# A nanobody against YbaQ: review of the interface changes

YbaQ is a putative bacterial transcriptional regulator of the helix-turn-helix type, and the sequence used here may be one domain of it.

Target sequence: MSETDTRVSHPGLILKASFMDPLGISINRLARLIHVPPNRISAIVNGKRAITADTALRLERFFGIAAKNWMHLQADYDLDVERRESWLKIAASITPGNKKA

Starting nanobody (VHH): QVQLVQSGGGLVQAGGSLRLSCAASVRLSRLSEMGWYRQAPGKQRELVADIYISGFTYYADSGKGRFTISRDNAKNTVYLQMNRLKPEDTAVYYCHARILFDADGEAWGQGTQVTVSS

The predicted pose of the binder on its target:
């Protein structure tokens, strides 16, 4: 069984590549259309800022893609990053519940 | 109104494969996303796979590595190839689409039973 995708893409990359670029929508234009600061969109598409529920709803209103899809993409990304960065520390410091006295 | 007509499905033994098809009544370029949900008895409908207008694909964990979503723009059709099927994949599968630039615009197919016997 192949696990060819070892990293989950930041949802901002998907926003840029799947919606903005094909539709010719710039960072500044999207920000104006959904009423957020341009630096929010810039940070999102560069992978420096999460898509929050507020942003997801604004994206749903404008593009028509379900807000829940943005939240799923963000959650998958957040877990992938945290597992890679912190799992060994987390696991070493917490006793599984089936072993507690 | 966008109409989605599904085909495929049926009974298959574990380890087998099925391909689901979904034809849209409009060009796929008018849809922001198209994909597949499933609902097993007693469970909530859950996302299985999605393909965006750009061709980018998303897969839920349940089918990741086994399922492949693809499209044929000339036929306005999206496909879900399901390999190495397990009994837990048994569900009614629904094609779903959302309309580009229309937050209230979505469509569902009629549903197709997939049954995986052990």
């Amino acid at each position: 069984m192949s696990e060819t995708d070892t990293r989950v893409s930041h949802p901002g990359l998907i926003l840029k590549a799947s919606f903005m670029d094909p539709l010719g929508i710039s960072i500044n234009r999207l920000a104006r259309l959904i009423h957020v600061p341009p630096n929010r969109i810039s940070a999102i598409v560069n992978g420096k800022r999460a898509i929050t529920a507020d942003t997801a709803l604004r994206l749903e209103r404008f593009f028509g893609i379900a807000a829940k899809n943005w939240m799923h993409l963000q959650a998958d990304y957040d877990l992938d990053v945290e597992r890679r960065e912190s799992w060994l520390k987390i696991a070493a410091s917490i006793t599984p519940g089936n072993k507690k006295a | 109104q966008v109409q989605l007509v599904q085909s495929g499905g049926g009974l298959v033994q574990a380890g087998g494969s099925l391909r689901l098809s979904c034809a849209a009544s409009v060009r796929l370029s008018r849809l922001s996303e198209m994909g597949w949900y499933r609902q097993a008895p007693g469970k909530q409908r859950e996302l299985v796979a999605d393909i965006y207008i750009s061709g980018f694909t998303y897969y839920a964990d349940s089918g990741k590595g086994r399922f492949t979503i693809s499209r044929d723009n000339a036929k306005n059709t999206v496909y879900l190839q399901m390999n190495r099927l397990k009994p837990e994949d048994t569900a009614v599968y629904y094609c779903h689409a959302r309309i580009l630039f229309d937050a209230d615009g979505e469509a569902w197919g009629q549903g197709t039973q997939v049954t995986v016997s052990s």

The site on YbaQ comprised helical residues between I14 and L23, from E60 to F63 and between N69 and D76, plus the loop from G64 to A66. Numbering is sequential along each chain, with no antibody scheme applied.

Every structure was computed, and every statement about binding rests on a prediction of the interface, not a measurement. Each mutant carried one change and was compared with the parent, meaning the best design up to that point.

## The three binding loops

Y58→H put a smaller, more polar ring into the nanobody's CDR2. The starting design had no reliable placement on YbaQ, so the contacts of Y58 were unknown. Predicted engagement of the target waned. The mutant's placement was also uncertain, leaving no structural explanation.

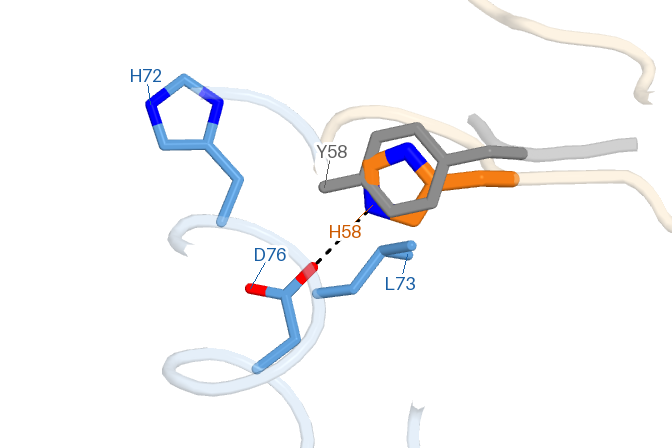
Y58→H near target H72, L73 and D76, with the old side chain gray, the new one orange and the target's residues blue. These views use one predicted model apiece and draw its polar contacts as dashes; a bond that most other predictions lack is treated as absent in the text.

A103→V enlarged a small CDR3 side chain, again with no known contacts. With this change, binding was expected to decrease relative to the parent. The model remained too uncertain to show whether the extra bulk was responsible.

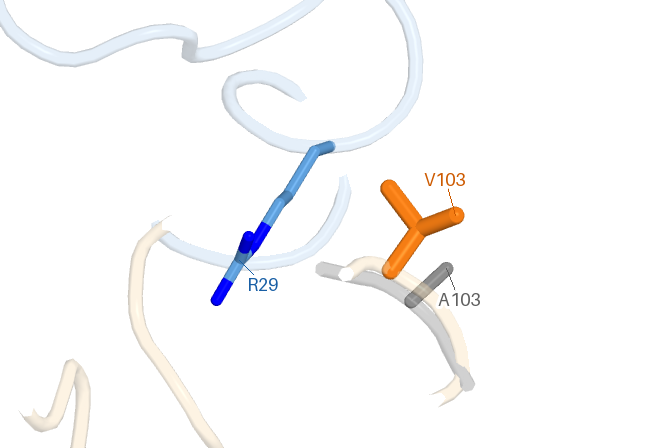
A103→V near target R29, with the old binder laid onto the new pose.

E33→H exchanged a CDR1 acid, whose partners were likewise unknown, for an imidazole ring. Predicted binding was on par with the parent's. Neither design docked convincingly, so the tie said little about the charge, and E33 stayed.

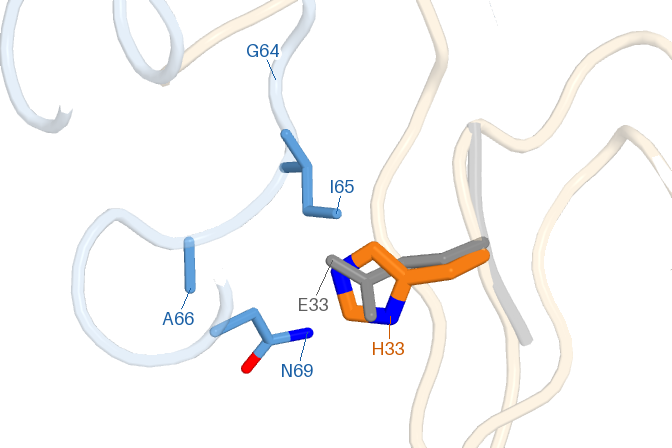
E33→H beside target G64, I65, A66 and N69.

L100→T made a CDR3 side chain shorter and more polar, with no trustworthy contacts to compare against. Modelled engagement weakened. The loss of hydrophobic surface may have mattered, but the mutant gave no dependable pose in which to check.

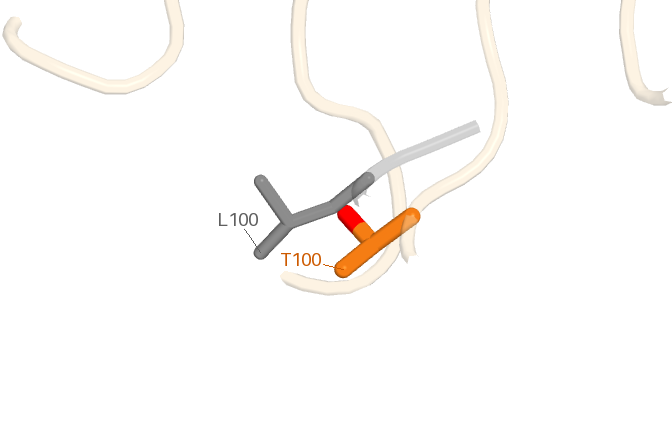
L100→T with the old binder laid onto the new pose and no target residue close enough to draw.

A103→K placed a long, positively charged side chain at the CDR3 alanine, whose surroundings were still undefined. Binding was expected to fall below the parent's. Both larger replacements had now fared worse than alanine, though without a credible complex the cause stayed open.

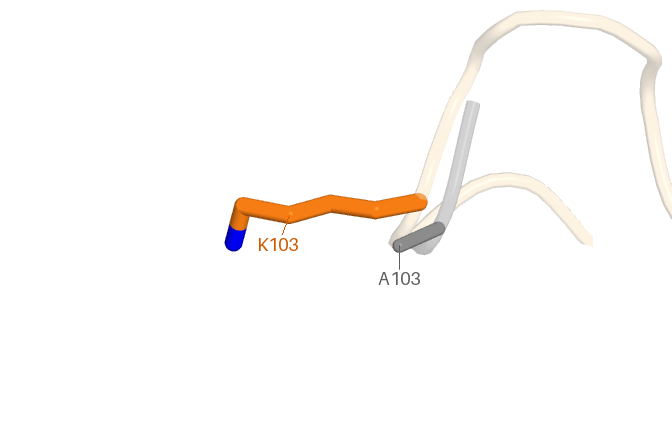
A103→K with the old binder laid onto the new pose and no target residue near enough to show.

## CDR2 and CDR3 along the I14 to L23 stretch

S54→A removed a hydroxyl from a CDR2 residue with no assignable contacts. Predicted binding was better than the parent's, and this mutant became the new parent. The nanobody now took a confident pose, with A54 resting against target S18. A methyl group probably suited this close approach because, unlike a hydroxyl, it costs little to take out of water.

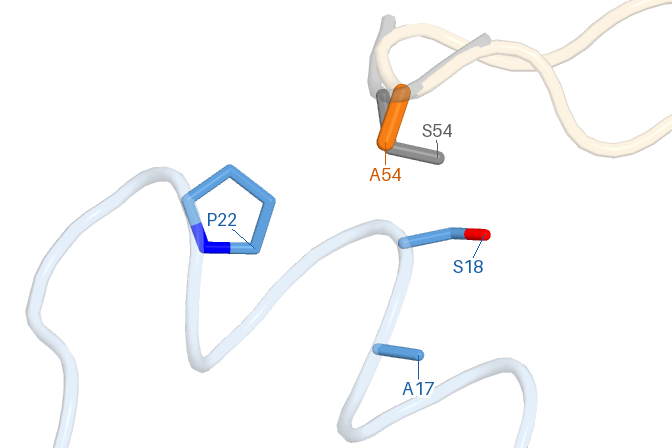
S54→A next to target A17, S18 and P22.

L100→Y replaced the CDR3 leucine that lay against target L23 with a large, polar-tipped ring. Predicted engagement declined, and the pose became uncertain again. Together with the threonine result, this suggested a preference for a medium-sized aliphatic side chain, a natural partner for another leucine.

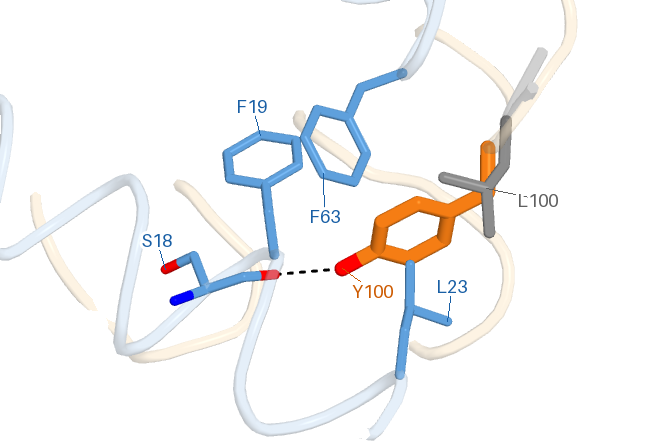
L100→Y with target S18, F19, L23 and F63.

I99→K introduced a charge at a CDR3 residue that only grazed target F63 and G64. Binding was expected to stay level, and the parent was retained. Lysine brushed the same two residues just as lightly, suggesting that this side chain contributed little to the interface.

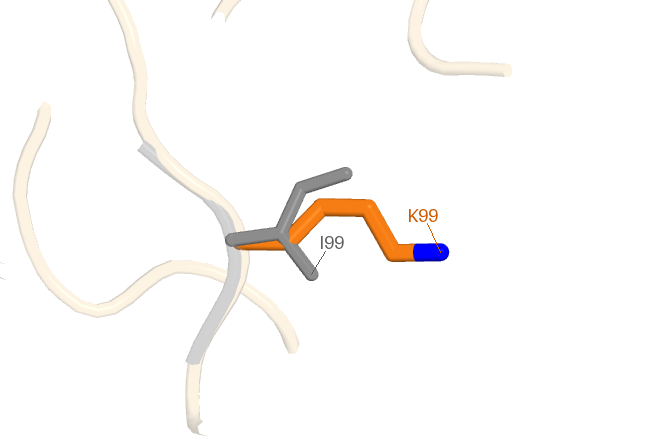
I99→K, with no target residue close enough to draw.

F56→M swapped the CDR2 ring that leaned on target I14 for a flexible hydrophobic chain. Modelled binding was worse than the parent's. Methionine kept I14 and also reached target S18, so touching more residues was not enough. A rigid, flat ring may have covered this surface better.

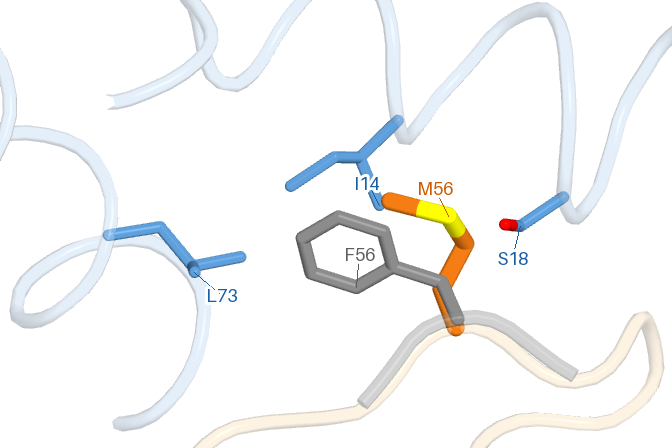
F56→M among target I14, S18 and L73.

## The surface around F19, G64 and I65

Y52→F removed the hydroxyl from a CDR2 tyrosine that sat against target I14, F19, I65 and L73. Predicted engagement intensified greatly, and the change was carried forward. F52 kept all four partners and added target S18. Elsewhere, binder F56 gained contact with target L73, while binder R98 lost its hydrogen bond to the target's G64 backbone. The likely explanation was that a hydroxyl was costly to bury among these hydrophobic side chains, and a plain ring could settle in more closely.

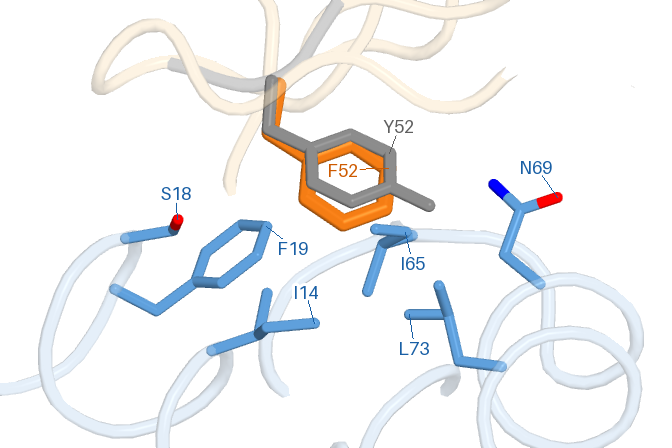
Y52→F surrounded by target I14, S18, F19, I65, N69 and L73.

S32→A took the hydroxyl off a CDR1 serine in marginal contact with target F19, F63, G64 and I65. Binding was expected to remain about where it was, so the serine stayed. A32 packed against I65 without evident benefit, and either small residue seemed acceptable.

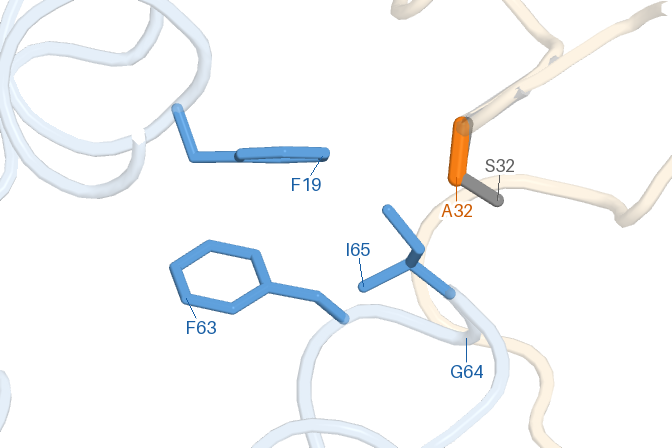
S32→A near target F19, F63, G64 and I65.

D102→Y replaced a CDR3 acid that skimmed target F63 and G64 with an aromatic residue. Predicted binding was poorer than the parent's. The tyrosine made only the same faint contacts, while binder R98 gained a salt bridge to target E60 and recovered its hydrogen bond to the G64 backbone. These contacts did not explain the decline, but they showed that added polar bonds need not mean a better design.

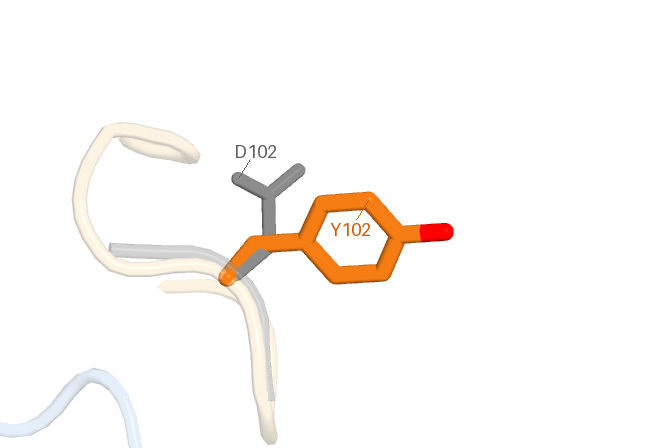
D102→Y, with no target residue near enough to show.

## CDR2 at the S18 and P22 edge

I53→F enlarged a CDR2 side chain that touched target F19. Modelled engagement strengthened, and this mutant became the parent. The ring kept F19 and extended to target P22 and L23, while binder S32 came to rest on target I65. Phenylalanine probably spanned a hydrophobic surface that isoleucine had only partly covered, and proline is a good packing partner for an aromatic face.

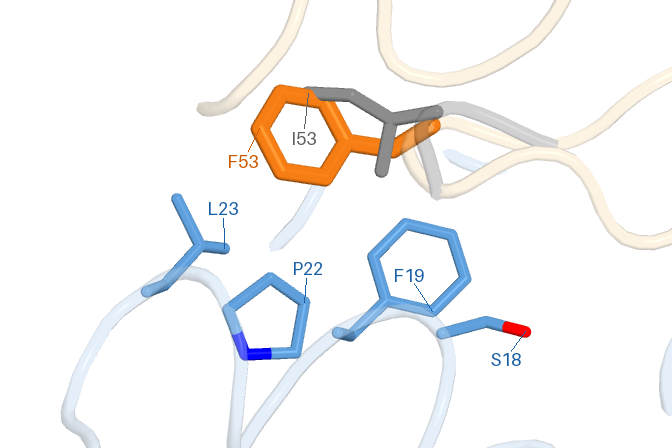
I53→F against target S18, F19, P22 and L23.

A54→N put a larger, polar amide where the CDR2 alanine met target S18 and P22. Binding was expected to drop sharply relative to the parent. Asparagine held both contacts and even formed a hydrogen bond to the backbone of target A17. That bond presumably could not repay the cost of fitting and desolvating an amide in so tight a spot.

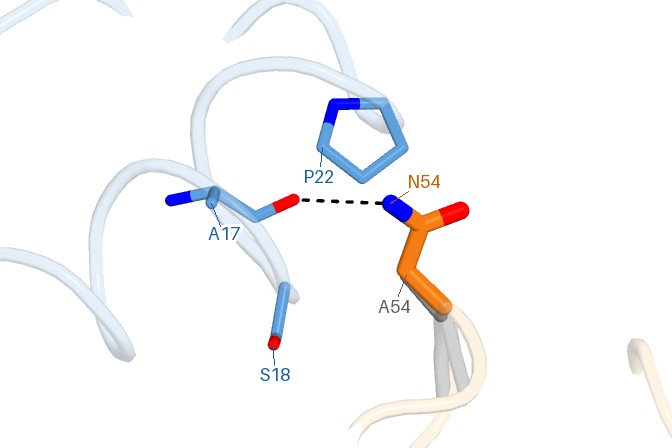
A54→N beside target A17, S18 and P22.

F53→Y added a hydroxyl to the CDR2 ring lying across target F19, P22 and L23. Predicted binding matched the parent's, and F53 was kept. Tyrosine retained all three contacts, although binder R98 lost its packing against target I65. Unlike at position 52, the hydroxyl was tolerated, perhaps because it could face solvent.

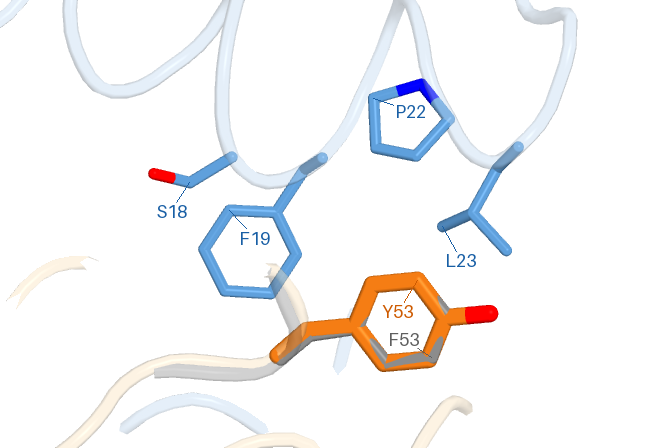
F53→Y with target S18, F19, P22 and L23.

A54→Y brought a bulky ring to the CDR2 position that faced target S18 and P22. Predicted engagement fell. Y54 touched the same two residues, but binder F52 lost its contact with S18, suggesting that the ring disturbed its neighbor's fit. Alanine had outperformed serine, asparagine and tyrosine, consistent with a position that needed to be both small and nonpolar.

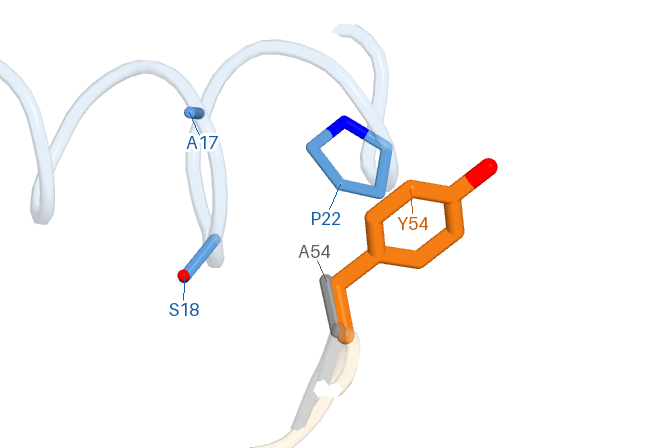
A54→Y next to target A17, S18 and P22.

## The assembled interface

The best design carried S54→A, Y52→F and I53→F, all in CDR2. It was predicted to bind far better than the starting nanobody, and its interface was modelled with confidence.

Final sequence: QVQLVQSGGGLVQAGGSLRLSCAASVRLSRLSEMGWYRQAPGKQRELVADIFFAGFTYYADSGKGRFTISRDNAKNTVYLQMNRLKPEDTAVYYCHARILFDADGEAWGQGTQVTVSS

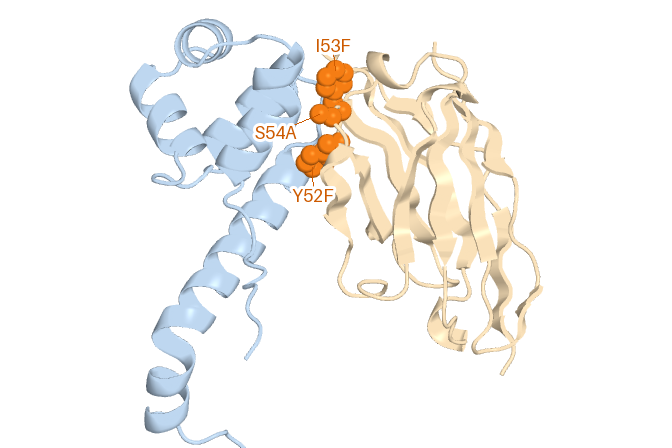
The final complex, with the target pale blue, the binder pale orange and the side chains that differ from the start as orange spheres.

The predictions favored a binder that covered YbaQ's hydrophobic surface with a compact aromatic cluster. At its center, binder position 52 did best as phenylalanine, contacting target I14, S18, F19, I65, N69 and L73 in the final model. Position 53 favored an aromatic ring, with or without a hydroxyl, across target F19, P22 and L23. Position 54 favored alanine against target S18 and P22. Binder F56, on target I14 and L73, was preferred to methionine. Binder Y58 lay on target H72 and L73, though its only comparison, with histidine, lacked a reliable pose.

In CDR3, leucine was the preferred side chain at position 100, against target L23. Binder F101 packed on target L23, F62 and F63 and formed a backbone-to-backbone hydrogen bond with F63, while binder R98 lay along target G64 to A66. Neither was varied. Binder A103 met target R61. Further hydrogen bonds ran from binder S32 to the target's G64 backbone, from binder E33 to the A66 backbone and N69, and from binder D50 to N69, but their individual value was not established.

The predictions argued against a hydroxyl at binder position 52, polarity or bulk at 54, tyrosine at 100 or 102 and, less securely, threonine at 100 or larger side chains at 103. Positions 32 and 99 tolerated the changes tried. Overall, they favored close nonpolar fit in CDR2 over extra hydrogen bonds or salt bridges.